Client: Our target is an ATP-binding protein from Sporichthya, and the binder is an antibody Fv.

Target: MKPRRPAAPRSFVSPFDRPPEVAAEPEVYELGDRVSHDSYGIGTVYALENGAAVTVDFSSGDKRRFTLPCAKLCRL

Starting design: VH: QVQLVESGGGVVQPGRSLRLSCAASGFTISSYVMHWVRQAPGKGLEWVAVMWLGGGNKDYVDSVKGRFTISRDNSKNTLYLQMNRLRAEDTAVYYCAREEPVPLGIRGIGGQLYIDVWGQGTTVTVSS VL: DIQMTQSPSSLSASVGDRVTITCRASQGVDNFLGWYQQKPGKAPKRLIYAASILDSGVPSRFSGSGSGTEFTLTISSVQPEDFVTYYCLQNQITPPTFGGGTKVEIK

Co-folded model of the target and the binder:
Amino acid sequence: MKPRRPAAPRSFVSPFDRPPEVAAEPEVYELGDRVSHDSYGIGTVYALENGAAVTVDFSSGDKRRFTLPCAKLCRL
Amino acid sequence: QVQLVESGGGVVQPGRSLRLSCAASGFTISSYVMHWVRQAPGKGLEWVAVMWLGGGNKDYVDSVKGRFTISRDNSKNTLYLQMNRLRAEDTAVYYCAREEPVPLGIRGIGGQLYIDVWGQGTTVTVSS
Amino acid sequence: DIQMTQSPSSLSASVGDRVTITCRASQGVDNFLGWYQQKPGKAPKRLIYAASILDSGVPSRFSGSGSGTEFTLTISSVQPEDFVTYYCLQNQITPPTFGGGTKVEIK
């Protein structure tokens, strides 16, 4: 992960202050975790592939696989 | 060295049952996403079932739900497909197939998210 | 279920021709698209994964491109052993789905 720039303390970053690309910690997913995808909404972790990929069962009924790390996917 | 060998195919009447076996060698079956794929005579490939890693999750093509069950016996390193209430349209060559999870940190994404190893198939014929 | 539309269903070519096969997904599948070759009476063999990455041991005349919904397999100069059937497979959305196949025939 490259350093983008010195970051403000994380406790003071608001959702409306989007600093230039700061390296995020890789998400660690477990079966049954609730997750949010920017495009597909809320889902539940359905399958794991040794940290390389995650399959999410979205409330729409779609089960979709994502390679990790996935910037658009986060734990709730 | 990596090999999948299917067995248990045969000719059966509609309504009967068969159990297909897929013996794996050269790798531990429980470490991989495993599939059954079938091919009717003169037709294309049709995905049938998947056995996901961990948790025991399984998925099936709609036409076989409630009739087919995928399972594995880790002590025998063997995948199974229990096929009940067989129909003429289930007539096909059945392939066992392996899908490797993406290797952590060494390989790029995608290569192991696809079926990489196939067995040679076992033939199921359902006819009266 | 996602539909994979593979075209053409068959084509005729001479040795040395450039051959292009396409797959279209009814929804975006990112790069979760593989290409497989199947010789008569044999199990399929993987050629391409991640839409564009050539599998080990596959001749360099094979190439893949595309992402999202449109994907292409190209054989730059078809050889006698290439006159067989090809399938695409999407494996992002459960259930995984194959294209209908393309039979490449000698002219």

How does it sit?

Consultant: The structures and binding outcomes here are all computed, not measured. Numbering runs sequentially along each chain. Binder residues are marked VH or VL, and the rest are the target's.

The Fv lies against a patch made mostly of strands. VH Trp52 rests on Tyr46, Ala47 and Arg65, while VH Val33 and VH Leu53 meet Glu49. VH Asp59 forms a salt bridge with Lys63, and VH Glu99 with Arg65. The VL loops follow the target from Lys63 to Thr67.

Client: For the first trial, if the binder carried VL Val29Lys, would binding get stronger?

Consultant: No, it is predicted to weaken sharply. The valine, in CDR-L1, only grazes Arg64, and the lysine variant has no reliable pose. Putting a positive charge near that arginine may cause repulsion.

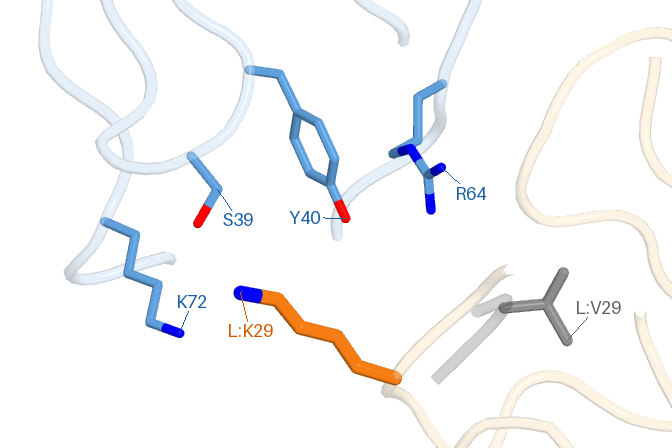
VL Val29Lys is laid onto the earlier pose near target Tyr40, Arg64 and Lys72, with the old side chain gray, the new one orange and target residues blue. Throughout, dashed lines are the polar contacts of just the one model drawn; the text goes by what most predictions agree on, which may be fewer bonds.

Client: Is VL Asn91Ala likely to strengthen binding?

Consultant: No, it is predicted to be about neutral, so it is not kept. This CDR-L3 residue hydrogen-bonds to Arg65 through its backbone, which alanine also does. VH Leu113 picks up contact with Ala53, to no evident benefit.

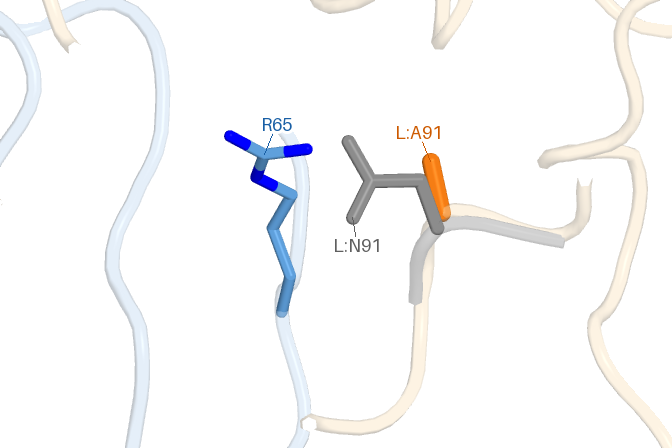
VL Asn91Ala is shown with target Arg65.

Client: Should we consider VH Ser31Leu, VH Leu53Met and VL Gln92Ser together a downgrade from the running best?

Consultant: Yes, a large predicted downgrade, with no dependable placement. Beforehand, VH Ser31 brushes Asn50 and VH Leu53 leans on Glu49. VL Gln92, in CDR-L3, packs against and hydrogen-bonds with both Arg64 and Arg65. Serine may be too short for that job, though its effect is not isolated.

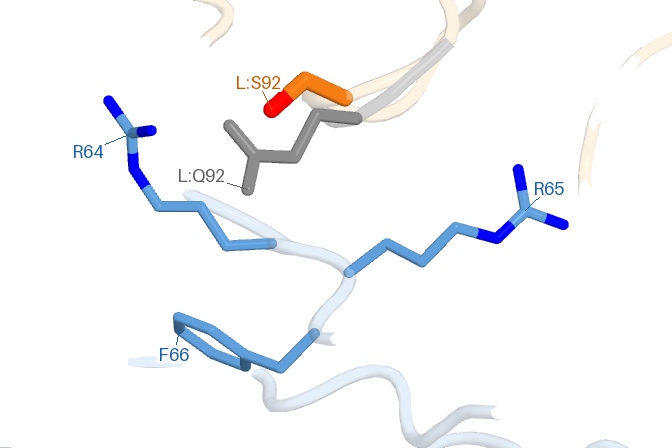
VL Gln92Ser is shown with target Arg64, Arg65 and Phe66.

Client: What do VH Trp52Phe and VH Asn57Tyr together do to affinity?

Consultant: They lower predicted affinity greatly and leave the pose uncertain. Both original CDR-H2 residues lie against Tyr46, and the asparagine also hydrogen-bonds to its backbone. Phenylalanine offers less surface than tryptophan, and tyrosine is much bulkier than asparagine, so either could spoil the fit.

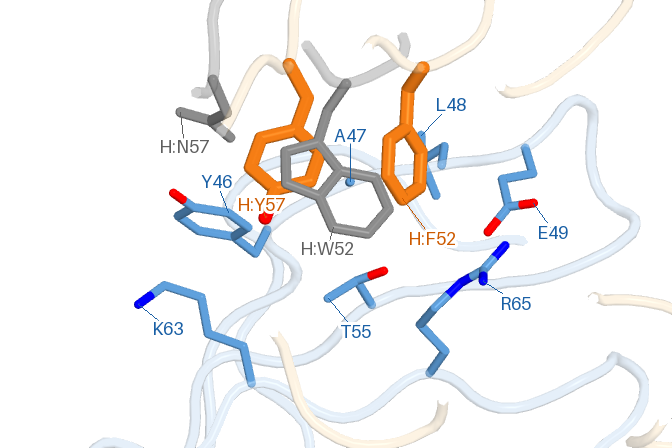
VH Trp52Phe and VH Asn57Tyr are shown with target residues including Tyr46, Ala47 and Arg65.

Client: If the binder carried VH Asn57Ser, VL Val29Thr and VL Thr94Asp, would it bind more strongly?

Consultant: No, binding is expected to be far weaker, and no convincing pose emerges. The substitutions affect the VH Asn57 bond to Tyr46, the faint VL Val29 contact with Arg64, and VL Thr94, which packs against Lys63 and pairs with its backbone. Aspartate might seem a natural partner for that lysine, but any benefit is invisible in this combination.

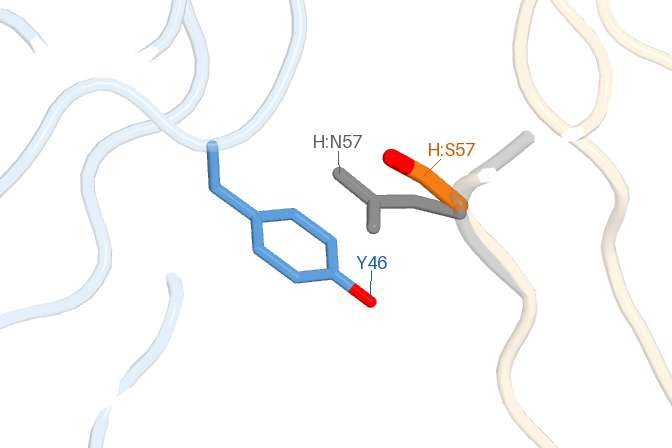
VH Asn57Ser is laid onto the earlier pose beside target Tyr46.

Client: Is VH Asn57Met alone likely to strengthen binding?

Consultant: No, it is predicted to weaken it. Methionine still lies against Tyr46 but loses the hydrogen bond to its backbone. That suggests the asparagine's amide supplies something packing alone cannot.

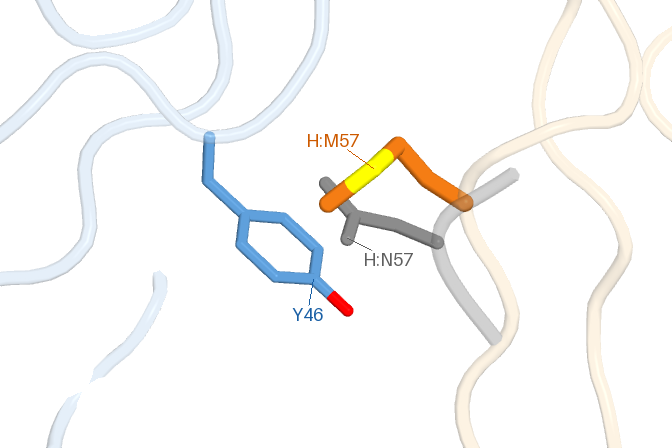
VH Asn57Met is shown with target Tyr46.

Client: Would VH Trp52Gly with VL Phe32Ile count as a downgrade?

Consultant: Yes, a severe one in the predictions, without a trustworthy pose. Glycine removes the ring system covering Tyr46, Ala47 and Arg65. Isoleucine replaces the CDR-L1 ring that lies on Arg65, Phe66 and Thr67. Losing broad aromatic surfaces probably hurts, but I cannot divide the blame.

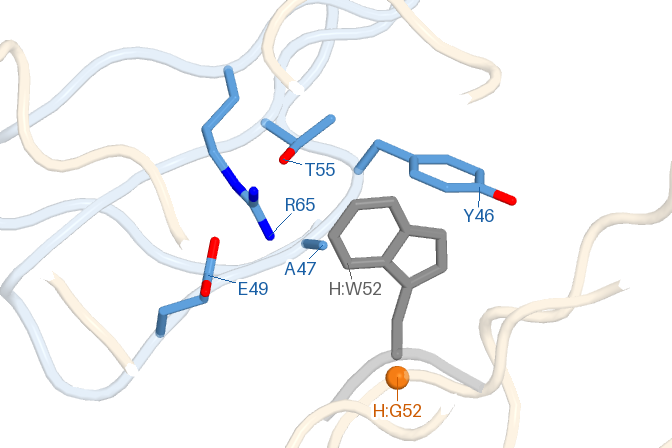
VH Trp52Gly is laid onto the earlier pose near target Tyr46, Ala47 and Arg65.

Client: What happens to affinity with VH Val33Pro, VL Val29Ser and VL Asn91Pro?

Consultant: Predicted affinity drops. VH Pro33, in CDR-H1, only skims Glu49, where valine packed. VL Ser29 brushes Tyr40 and Arg64, and VL Pro91 loses the backbone bond to Arg65. The pose shifts, moving VH Trp52 off Tyr46 and Ala47 and onto Glu49. Proline constrains the backbone, so altered loop shapes are a plausible cause.

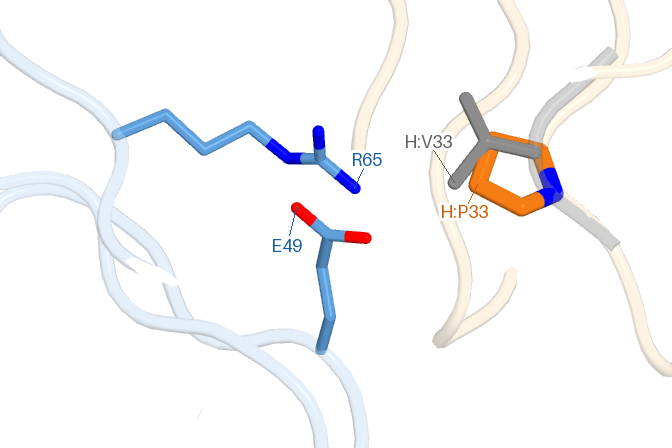
VH Val33Pro is shown near target Glu49 and Arg65, with the old binder laid onto the new pose.

Client: If the binder carried VH Tyr114His, would binding get stronger?

Consultant: Yes, it is predicted to, and this becomes the running best. Neither residue at this CDR-H3 position keeps a steady contact with the target, so the contacts do not explain the gain.

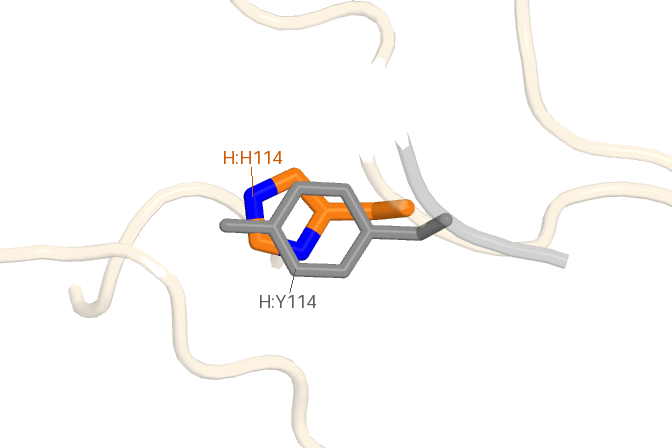
VH Tyr114His is shown with no target residue close enough to be drawn.

Client: Are VH Trp52Leu, VH Leu113Gln and VL Gln27Tyr likely to strengthen that design's binding?

Consultant: No, modelled binding is far weaker, and the pose is unresolved. In the running best, VH Trp52 covers Tyr46, Ala47 and Arg65, VH Leu113 in CDR-H3 meets Ala53 and Arg65, and VL Gln27 grazes Asp62 and Arg64. A smaller replacement for the tryptophan and a polar one for the leucine may both erode packing.

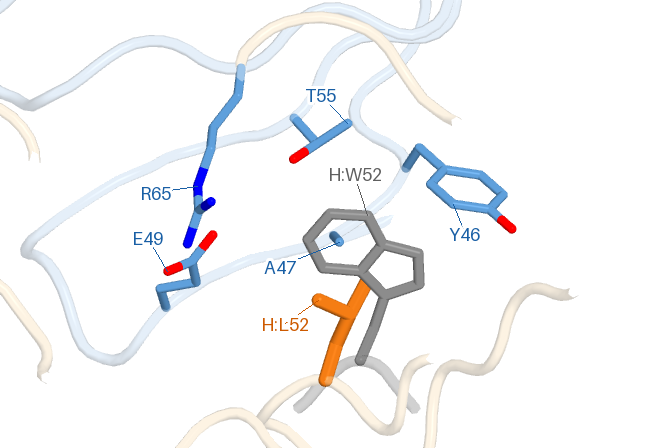
VH Trp52Leu is shown with target residues including Tyr46, Ala47 and Arg65.

Client: We would like to know whether VH Pro101Gln is a downgrade.

Consultant: No, it is predicted to be essentially a lateral move, and the running best stays. The CDR-H3 proline has no lasting target contact, and glutamine only just reaches Asn50, apparently too lightly to matter.

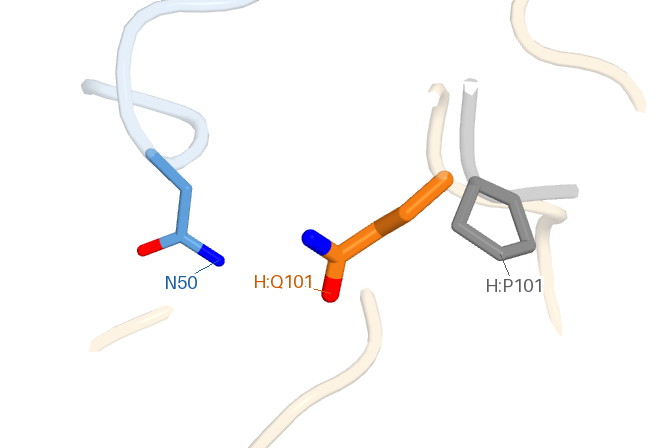
VH Pro101Gln is shown with target Asn50.

Client: What do VH Val33Asn, VH His114Tyr and VL Pro96Tyr do to affinity?

Consultant: They raise predicted affinity, and all are carried forward, which undoes the earlier histidine substitution. VH Asn33 hydrogen-bonds to Glu49 where valine only packed, and an amide is a good partner for a carboxylate. VL Tyr96 adds a faint contact with Arg65, while VH Tyr114 has no steady contact.

Elsewhere, VH Trp52 trades Arg65 for Glu49, VH Leu53 reaches Asn50, VH Gly54 pairs backbones with Leu48, and VH Asp59 lets go of Tyr46. The Glu49 bond is an attractive explanation, but no variant isolates it.

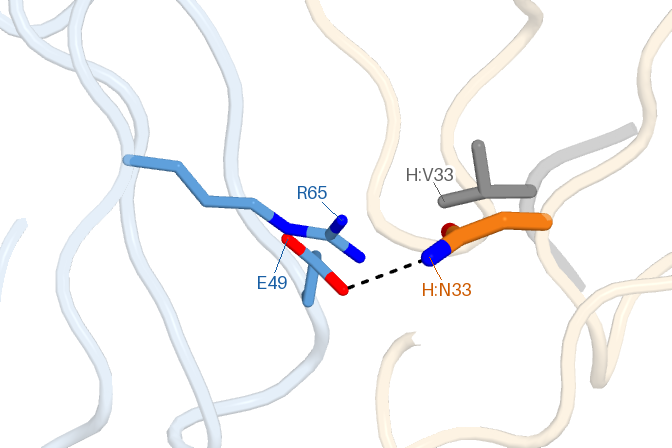
VH Val33Asn is shown with target Glu49 and Arg65.

Client: If we added VH Leu53Phe, VH Asp59Leu and VH Leu113Tyr, would binding get stronger?

Consultant: No, it is expected to weaken greatly. VH Phe53 keeps the contacts with Glu49 and Asn50, and VH Tyr113 extends from Arg65 to Glu49 and Ala52. VH Leu59 lies against Tyr46 and Lys63 but cannot form the aspartate's salt bridge. The lost charge pairing, or crowding by the larger rings, may outweigh the added packing.

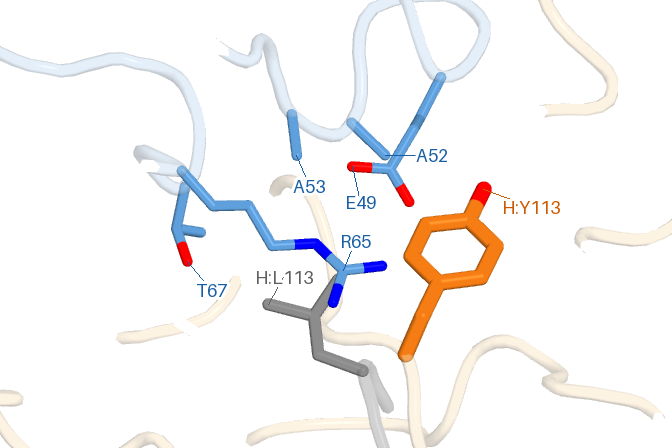
VH Leu113Tyr is shown with target residues including Glu49, Ala52 and Arg65.

Client: Is VH Gly111Ile likely to strengthen binding?

Consultant: No, predicted binding weakens. This CDR-H3 glycine has no stable contact, and isoleucine merely brushes Thr67. Meanwhile VH Trp52 and VH Lys58 lose their hold on Tyr46, and VH Asp59 gains packing there but loses its Lys63 salt bridge. A branched side chain may reshape the loop and disturb the wider interface.

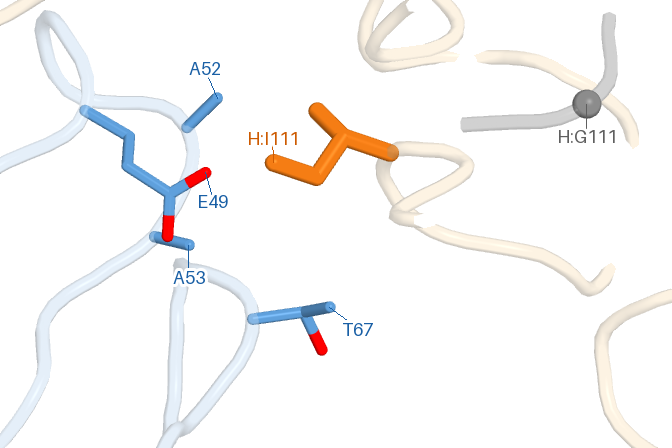
VH Gly111Ile is shown near target Glu49, Ala52, Ala53 and Thr67, with the old binder laid onto the new pose.

Client: Should VH Gly54Asn with VH Pro101Gln be considered a downgrade?

Consultant: No, it is a predicted upgrade, and both are kept. In CDR-H2, VH Asn54 hydrogen-bonds to Asn50, replacing the glycine's backbone bond with Leu48. VH Gln101 lightly touches Glu49 and Asn50, where proline had no steady contact. VH Leu53 leaves Asn50, and VL Ile93 gains Asp62. The glutamine alone is neutral in an earlier design, which points toward the asparagine, though the two could cooperate here.

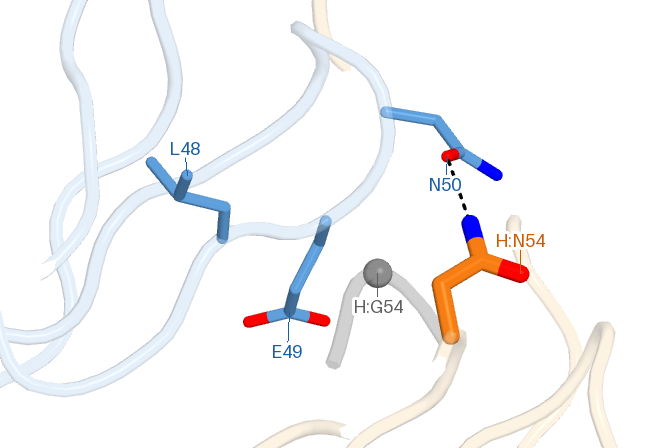
VH Gly54Asn is shown with target Leu48, Glu49 and Asn50.

Client: Which design is best overall?

Consultant: The one from that trial: VH: QVQLVESGGGVVQPGRSLRLSCAASGFTISSYNMHWVRQAPGKGLEWVAVMWLNGGNKDYVDSVKGRFTISRDNSKNTLYLQMNRLRAEDTAVYYCAREEQVPLGIRGIGGQLYIDVWGQGTTVTVSS VL: DIQMTQSPSSLSASVGDRVTITCRASQGVDNFLGWYQQKPGKAPKRLIYAASILDSGVPSRFSGSGSGTEFTLTISSVQPEDFVTYYCLQNQITPYTFGGGTKVEIK

It differs from the start by VH Val33Asn, VH Gly54Asn, VH Pro101Gln and VL Pro96Tyr. Its predicted binding is far better, and its interface is modelled with confidence.

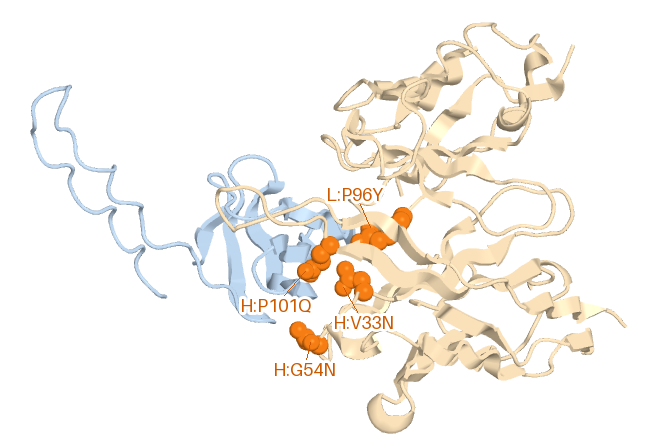
The whole final complex shows the target in pale blue and the binder in pale orange, with side chains that differ from the start as orange spheres.

Client: So what does this target want from a binder?

Consultant: The predictions favor polar partners for Glu49 and Asn50, supplied by VH Asn33 and VH Asn54, although each arrives alongside other substitutions. Around Tyr46, they favor the large aromatic VH Trp52 and the hydrogen-bonding amide of VH Asn57. Every variant replacing that tryptophan fares far worse, but none changes it alone.

For the basic stretch from Lys63 to Arg65, the favored designs keep acidic VH Asp59 and VH Glu99, the long amide of VL Gln92, and packing from VL Phe32 and VH Leu113. CDR-L3 also holds this strand through backbone bonds, which may be why alanine can stand in for VL Asn91.

The predictions argue against lysine in place of VL Val29, methionine for VH Asn57 and isoleucine for VH Gly111. More tentatively, they discourage putting prolines at contact positions, shrinking the interface aromatics, or trading a salt bridge for hydrophobic bulk.